Scientist: The target is a metal-sulfur cluster assembly factor from a Gemmatimonadota bacterium.

Target sequence: MLAVLDEVLDPELPISVVELGLVYGVDFRDGRATVDLTFTATACPCMDFIRQDVTDRIEREPWVRSVEINEVWDPPWTTARISEDGRRKLGRLGVGA

Starting binder: SERSFFVLESRGYVRRIIKTLRAGKISRRKAIDMLREIGRSYVEQGLITPEDFLRIGSDVARELDPELLRDVERIYRELQ

This is the structural model for those sequences.
């Protein structure tokens, strides 16, 4: 399931939601996918875009019958959660984290 | 820097909102409300400056929907 989520990119950056550290948990059982998802800023309407993109990508898998996205805020996201691969990609773009 | 990361991230969301408006999937009023919430969220949390929002919003609006320039400027004044 993480490999599937690694295909869901940030709207602007060539960096996945996984590389950004937005996925706090994943479970797949009996055709049901459950994703614990966080966001870089609170009270942001962008959450709907990411939730929809994650849902759309997972629903393309043939064994998935349902997708549940749980919004989680604890622990709060920080740039420290960006993966090594994510930081490397940001460095090539001239963006520090 | 953290600011340069959030400038790029917020630019992506601003583009997505305006493209969604141009595709006819949201109303102009809804798009303006969403732009305002992006500005408030990122500026109030200290992630970008009001000037960052003005530059991002103006650049994207100029490219995709110039009628939004006045709304971007209004939101900028509200963020001050």
């Amino acid at each position: 399931m993480l490999a599937v989520l690694d295909e869901v990119l940030d709207p602007e950056l060539p960096i996945s939601v996984v590389e950004l550290g937005l996925v706090y948990g994943v479970d797949f059982r009996d055709g049901r996918a459950t994703v614990d998802l966080t966001f870089t800023a609170t009270a942001c309407p962008c959450m709907d875009f990411i939730r929809q993109d994650v849902t759309d990508r997972i629903e393309r898998e043939p064994w998935v019958r349902s997708v549940e996205i749980n919004e989680v805020w604890d622990p709060p996201w920080t740039t420290a959660r960006i993966s090594e691969d994510g930081r490397r990609k940001l460095g090539r773009l001239g963006v520090g984290a | 820097s953290e600011r340069s990361f959030f400038v790029l991230e917020s630019r992506g969301y601003v583009r997505r909102i305006i493209k969604t408006l141009r595709a006819g999937k949201i109303s102009r009023r809804k798009a303006i409300d969403m732009l305002r919430e992006i500005g408030r969220s990122y500026v109030e949390q200290g992630l970008i400056t009001p000037e960052d929002f003005l530059r991002i919003g103006s650049d994207v609006a100029r490219e995709l929907d110039p009628e939004l320039l006045r709304d971007v400027e209004r939101i900028y004044r509200e963020l001050q």

Colleague: All structures and binding effects here are computed estimates that only experiments could confirm.

Scientist: What does p.Tyr13Leu do? Binder Tyr13, in the first helix, rests against target Pro11, Cys46 and Ile50.

Colleague: It is predicted to diminish binding, so the parent sequence stays. No reliable placement emerges for the binder. Leucine is still hydrophobic, but probably lacks the reach and flat face to cover that patch.

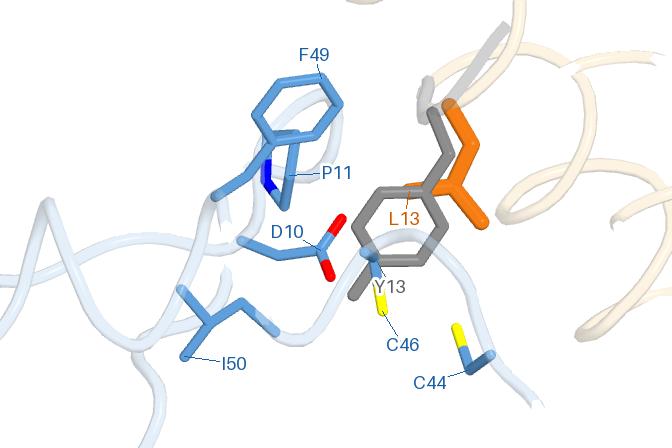
Binder p.Tyr13Leu near target Pro11, Cys46 and Ile50, with the old side chain gray, the new one orange and target residues blue. Dashes in these pictures mark polar contacts in a single prediction; the text counts only contacts that most of the models share.

Scientist: And p.Tyr13Met + p.Arg16Lys? Besides that tyrosine, this replaces binder Arg16, which lies against target Phe49 and forms a salt bridge with Asp53.

Colleague: The pair is also predicted to diminish binding and is dropped. The bound arrangement is again uncertain. Losing the aromatic ring or arginine's broad charged group could matter, but this step cannot separate them.

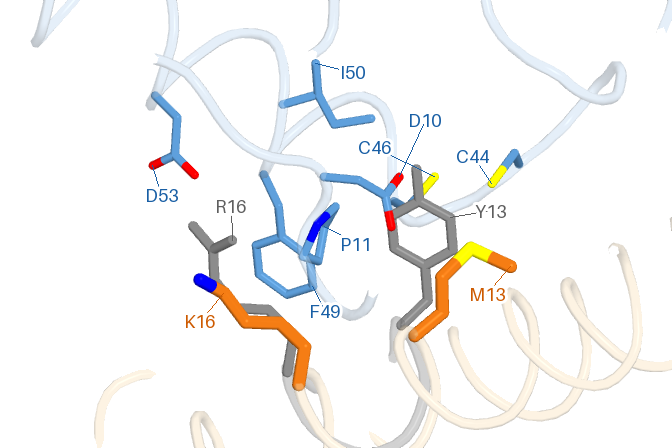
Binder p.Tyr13Met + p.Arg16Lys near target Pro11, Cys46, Phe49 and Asp53.

Scientist: Binder Leu8, in the first helix, touches target Leu13 and Val95. How does p.Leu8Phe fare?

Colleague: Predicted binding is about the same, and leucine stays. Phenylalanine meets the same two residues, suggesting that this hydrophobic spot accepts a ring without rewarding it.

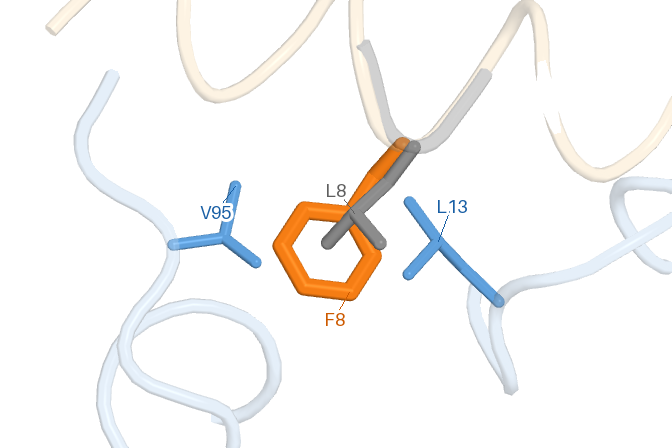
Binder p.Leu8Phe beside target Leu13 and Val95.

Scientist: What about p.Arg16Trp on its own, at the residue that meets target Phe49 and Asp53?

Colleague: That is expected to diminish binding, and it is set aside. The modelled binder has no dependable position. Tryptophan could in principle lie against Phe49, but it offers no positive charge for Asp53.

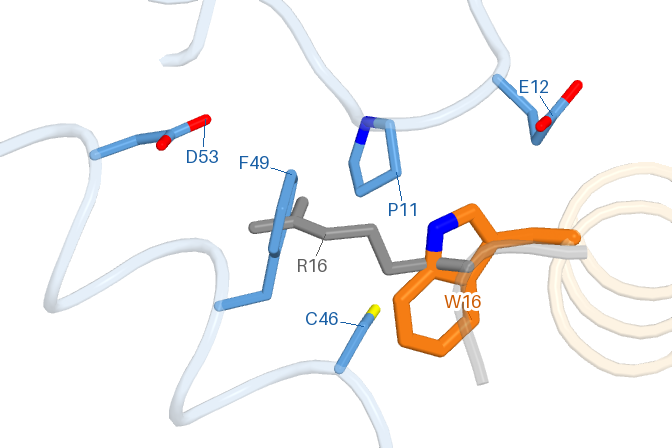
Binder p.Arg16Trp near target Phe49 and Asp53.

Scientist: Binder Glu9, in the first helix, touches and hydrogen-bonds to target Thr40, close to the likewise negative Asp10. What comes of p.Glu9Asp?

Colleague: It is predicted to boost binding and enters the parent sequence. Aspartate keeps the Thr40 contacts and is still near Asp10, so the repulsion is not evidently relieved. The shorter side chain may let the helices settle differently: binder Tyr13 reaches target Phe39, binder Ser41 meets target Cys44, and binder Tyr42 hydrogen-bonds to target Thr40. Contacts with target Gly96 and Pro45 are lost in exchange.

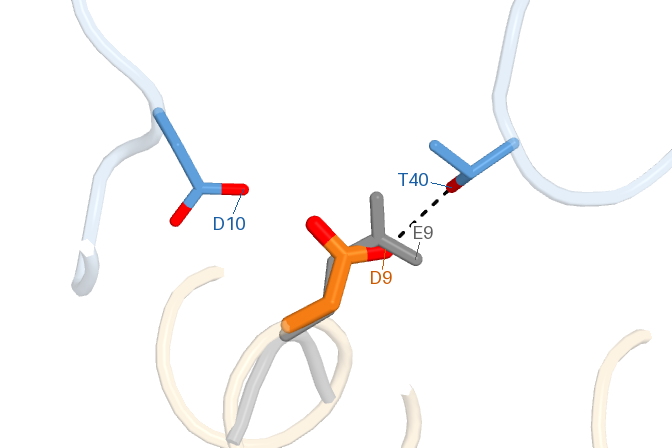
Binder p.Glu9Asp beside target Asp10 and Thr40.

Scientist: That Ser41, in the second helix, also hydrogen-bonds to the backbone of target Thr42. What happens with p.Ser41Gly?

Colleague: The predictions show a boost in binding, so glycine is carried forward. It only grazes target Thr42 and Ala43. Binder Ile38 shifts from target Cys46 to Pro45, while binder Tyr42 gains Cys46 and gives up its Thr40 hydrogen bond. Room against this target loop may be worth more than serine's hydroxyl.

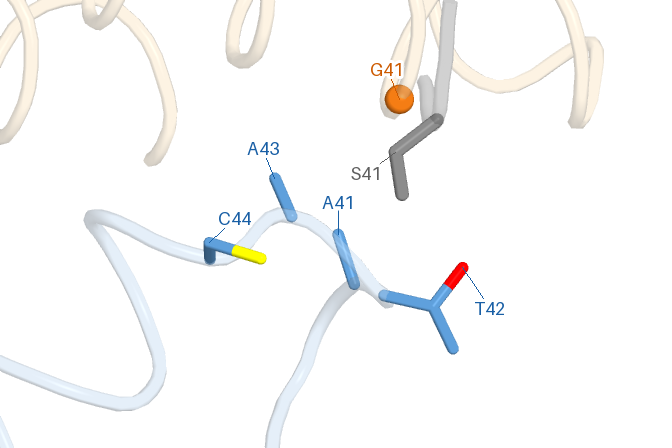
Binder p.Ser41Gly beside target Thr42, Ala43 and Cys44.

Scientist: How about p.Arg16Ser, putting a small polar residue where arginine meets target Phe49 and Asp53?

Colleague: Here the prediction is sharply diminished binding, and arginine stays. No trustworthy complex emerges. Serine is short and uncharged, so it probably supplies neither the packing nor the salt bridge.

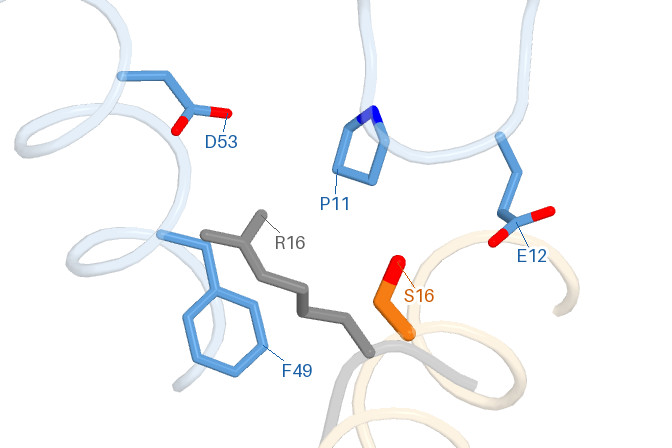
Binder p.Arg16Ser near target Phe49 and Asp53.

Scientist: Binder Arg11, also in the first helix, forms a salt bridge with target Glu12. What is the effect of p.Arg11His?

Colleague: Binding is predicted to diminish, so the change is not kept. Histidine hardly reaches Glu12, although binder Ser1 regains a backbone hydrogen bond to target Gly96. The short, rigid ring may be poorly placed to engage the glutamate.

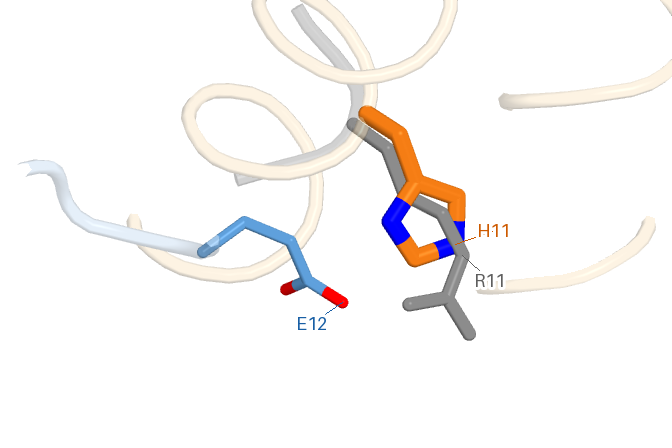
Binder p.Arg11His beside target Glu12.

Scientist: In the binder's opening loop, Glu2 hydrogen-bonds to target Thr79 and touches both it and Ala97. What does p.Glu2Pro bring?

Colleague: A predicted boost in binding, and proline joins the parent sequence. It keeps only the Ala97 contact, while binder Ser4 gains a hydrogen bond to the backbone of target Gly96. Proline restricts backbone motion, which may steady this segment against the target's tail.

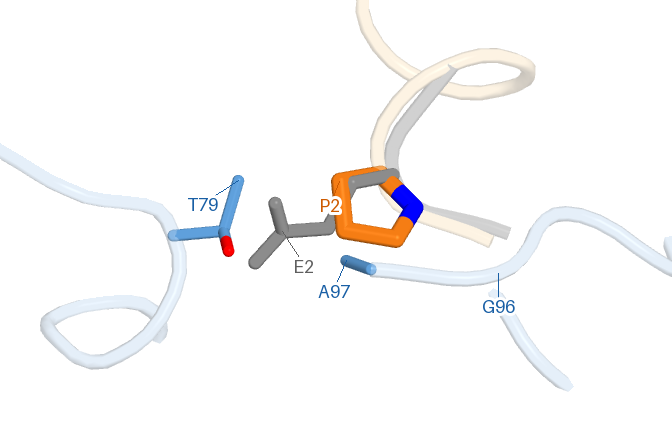
Binder p.Glu2Pro near target Thr79, Gly96 and Ala97.

Scientist: Next is p.Tyr42Gln. Binder Tyr42, in the second helix, leans on target Ala41 and Cys46.

Colleague: This change is predicted to diminish binding and is discarded. Glutamine merely brushes Ala41. Binder Ile17 and Thr20 pick up contacts, but binder Tyr13 loses target Phe49 and binder Pro2 loses target Ala97. A flexible amide is probably a poor substitute for a ring on this nonpolar surface.

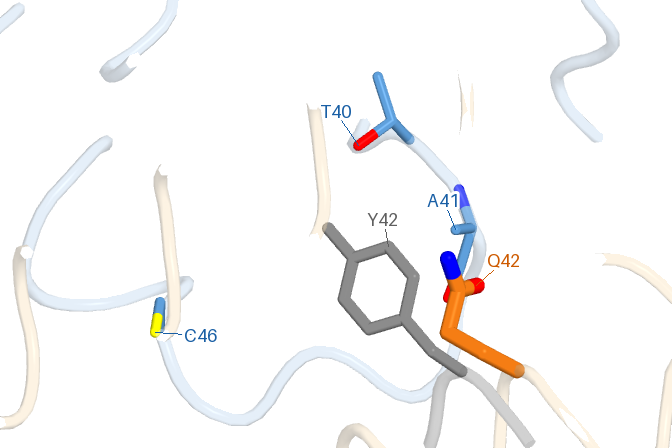
Binder p.Tyr42Gln near target Thr40, Ala41 and Cys46.

Scientist: Binder Phe5, early in the first helix, nestles among target Leu13, Leu20, Thr40, Trp77, Thr79 and Leu90. Where does p.Phe5Leu leave things?

Colleague: It diminishes predicted binding, so phenylalanine remains. Leucine touches only target Leu90 and Val95, and the grip of binder Pro2, Ser4 and Leu8 on the target's tail loosens. The smaller side chain likely underfills this hydrophobic pocket.

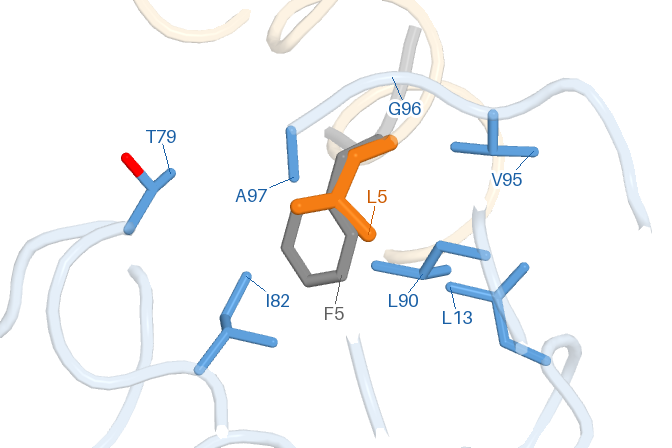
Binder p.Phe5Leu near target Leu13, Leu90 and Val95.

Scientist: And p.Gln45Asn? Binder Gln45, in the second helix, sits against target Thr42 and hydrogen-bonds to it.

Colleague: Binding is predicted to be essentially unchanged, and the parent sequence stands. Asparagine keeps the hydrogen bond but loses the packing, and binder Leu47 leaves target Ala41. Either amide seems adequate here.

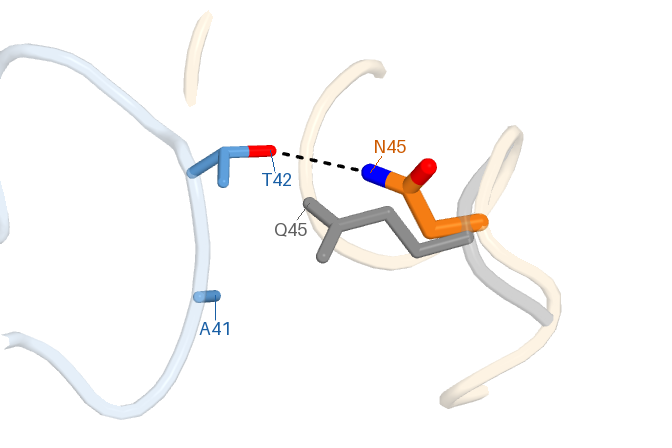
Binder p.Gln45Asn beside target Ala41 and Thr42.

Scientist: Binder Thr20, late in the first helix, only skims target Phe49. What follows from p.Thr20Glu?

Colleague: There is no appreciable shift in predicted binding, so threonine stays. Glutamate does lie against Phe49, and binder Gln45 adds a hydrogen bond to the backbone of target Thr42. The contacts don't explain why these gains bring nothing.

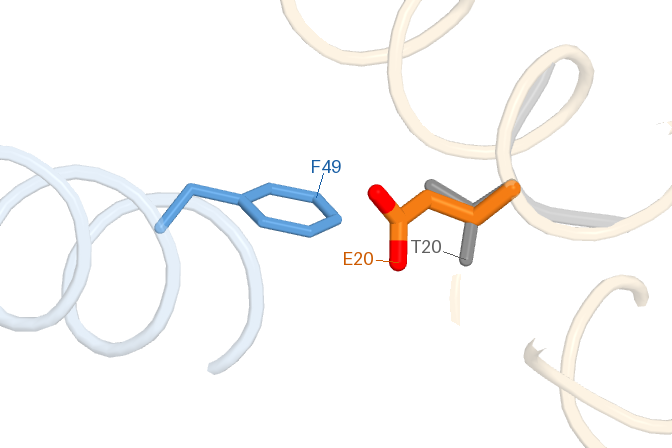
Binder p.Thr20Glu beside target Phe49.

Scientist: What does p.Arg16Met do, with a long neutral chain replacing the partner of target Phe49 and Asp53?

Colleague: It is predicted to diminish binding greatly and is rejected. Methionine rests on target Pro11, Cys46 and Phe49, but the salt bridge is gone, and binder Phe5 loses target Leu13 and Thr79. Together with serine and tryptophan, this suggests that packing cannot replace the pairing with Asp53.

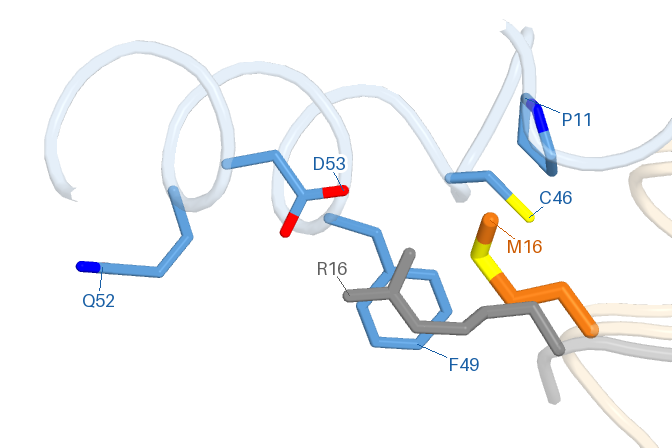
Binder p.Arg16Met near target Pro11, Cys46, Phe49 and Asp53.

Scientist: Take p.Pro2Ser + p.Phe5Tyr. Binder Pro2 touches target Ala97, and binder Phe5 fills the pocket around target Leu20, Trp77 and Leu90.

Colleague: Together they are expected to diminish binding substantially, and neither is kept. Serine makes only glancing contacts, while tyrosine holds most of the pocket but loses target Thr40. A looser loop or a hydroxyl in greasy surroundings could be responsible, and the two are not isolated.

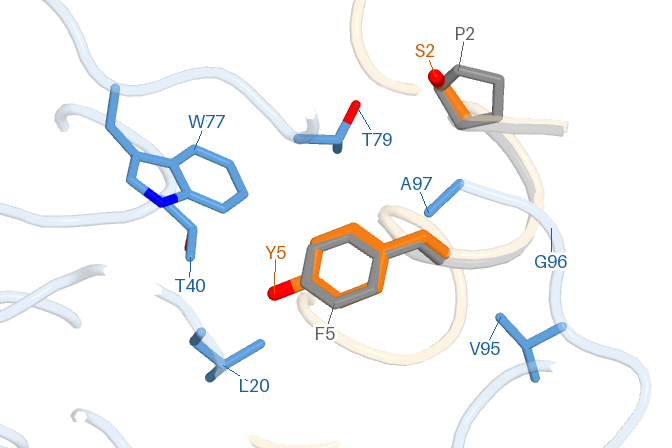
Binder p.Pro2Ser + p.Phe5Tyr near target Leu20, Trp77, Thr79 and Ala97.

Scientist: How does p.Asp9Tyr + p.Gly12Arg turn out? Binder Asp9 hydrogen-bonds to target Thr40, and binder Gly12, a helical turn along, barely meets target Pro11 and Glu12.

Colleague: Predicted binding is heavily diminished, so the parent sequence holds. The binder shifts position. Its tyrosine leaves Thr40, hydrogen-bonds to target Asp10 and touches Glu12, Leu13 and Pro45. Its new arginine bonds to the target Glu12 backbone, while binder Arg11 loses its salt bridge. Added bulk at either position may displace the helix.

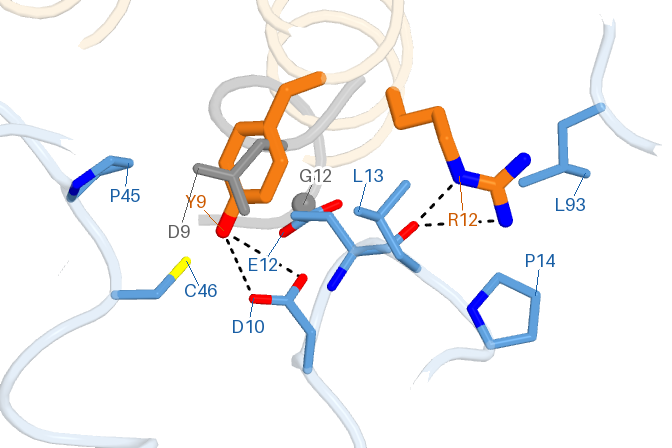
Binder p.Asp9Tyr + p.Gly12Arg near target Asp10, Glu12, Leu13 and Pro45.

Scientist: And p.Gly12Ala alone, adding a methyl where the binder skims target Pro11 and Glu12?

Colleague: That too is predicted to diminish binding sharply, and glycine stays. Alanine presses on target Glu12. Binder Arg15 and Arg16 gain contacts nearby, but binder Phe5 loses target Leu13, and binder Pro2 and Ser4 release the target's tail. Although alanine usually suits helices, even a methyl may disturb this close approach.

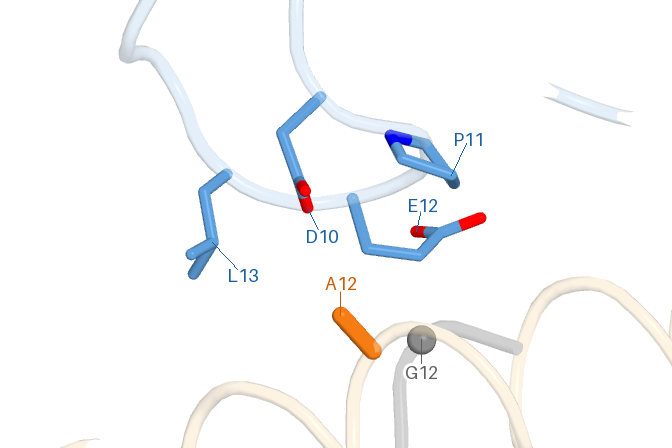
Binder p.Gly12Ala beside target Pro11 and Glu12.

Scientist: Binder Phe6, in the first helix, lies on target Thr40, Trp77 and Thr79, and binder Arg11 pairs with target Glu12. What about p.Phe6Leu + p.Arg11Gln?

Colleague: The combination is predicted to boost binding and becomes the parent sequence. Leucine only brushes the ring's former partners, while glutamine touches and hydrogen-bonds to Glu12, so that salt bridge appears dispensable. Binder Arg3 now bonds to the backbone of target Leu93 and Gly96, and binder Phe5 trades target Thr79 for Ala97, as the Pro2 and Ser4 contacts go. The binder's opening segment may sit better, but neither change can take the credit alone.

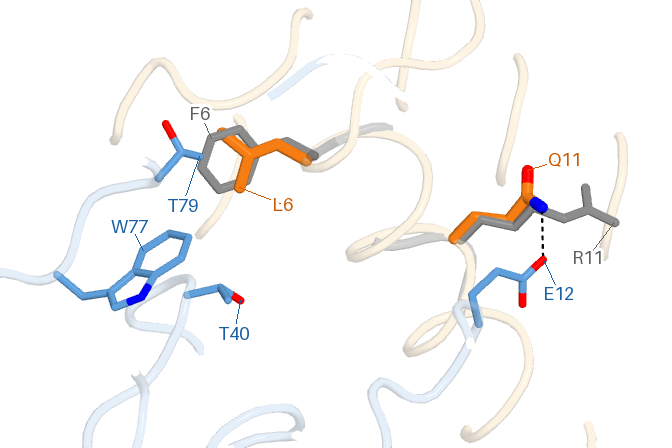
Binder p.Phe6Leu + p.Arg11Gln near target Glu12, Thr40, Trp77 and Thr79.

Scientist: What of p.Phe5Tyr + p.Arg15Pro? Binder Phe5 occupies its pocket and makes a backbone hydrogen bond to target Gly96, while binder Arg15 forms a salt bridge with target Glu12.

Colleague: The pair is predicted to diminish binding severely and is dropped. The binder cannot be placed with any certainty. Proline removes the charge and probably disrupts the first helix, and tyrosine's hydroxyl may suit the pocket poorly, but their shares are unknown.

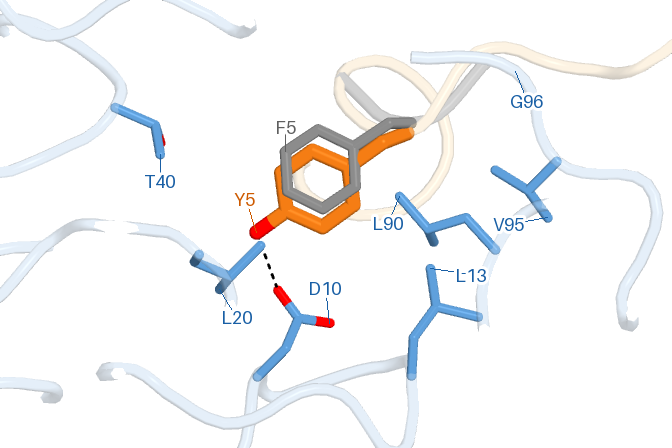
Binder p.Phe5Tyr near target Leu13, Leu20, Thr40 and Leu90.

Scientist: Which design is best overall?

Colleague: The one carrying p.Glu2Pro + p.Phe6Leu + p.Glu9Asp + p.Arg11Gln + p.Ser41Gly. It is predicted to bind far better than the starting binder, with a confidently modelled interface.

Its sequence is: SPRSFLVLDSQGYVRRIIKTLRAGKISRRKAIDMLREIGRGYVEQGLITPEDFLRIGSDVARELDPELLRDVERIYRELQ

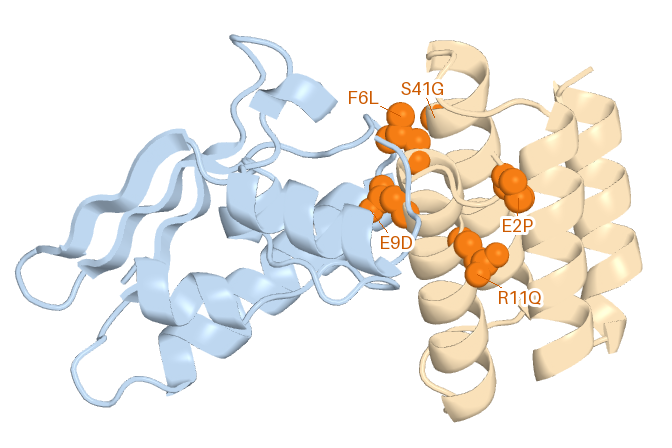
The final complex, with the target pale blue, the binder pale orange and side chains that differ from the start as orange spheres.

Scientist: So what does this target want from a binder?

Colleague: The predictions favor three aromatic anchors. Binder Phe5 fills the pocket of target Leu13, Leu20, Trp77 and Leu90, binder Tyr13 covers target Pro11, Cys46 and Phe49, and binder Tyr42 rests on target Ala41 and Cys46. They also favor arginine at binder position 16, lying on target Phe49 and pairing with Asp53.

Elsewhere on the binder, they favor small residues: glycine at 12 and 41, and aspartate over glutamate at 9, facing target Thr40. Proline suits position 2, and leucine at 6 with glutamine at 11 is favored as a pair. Positions 8, 20 and 45 tolerate the alternatives tried.

They argue against shrinking the anchors, removing the charge at 16, adding a side chain at 12 or placing histidine at 11. Tyrosine at 5 or 9 and proline at 15 are suspect, though seen only alongside other changes. Extra contacts alone do not reliably boost predicted binding.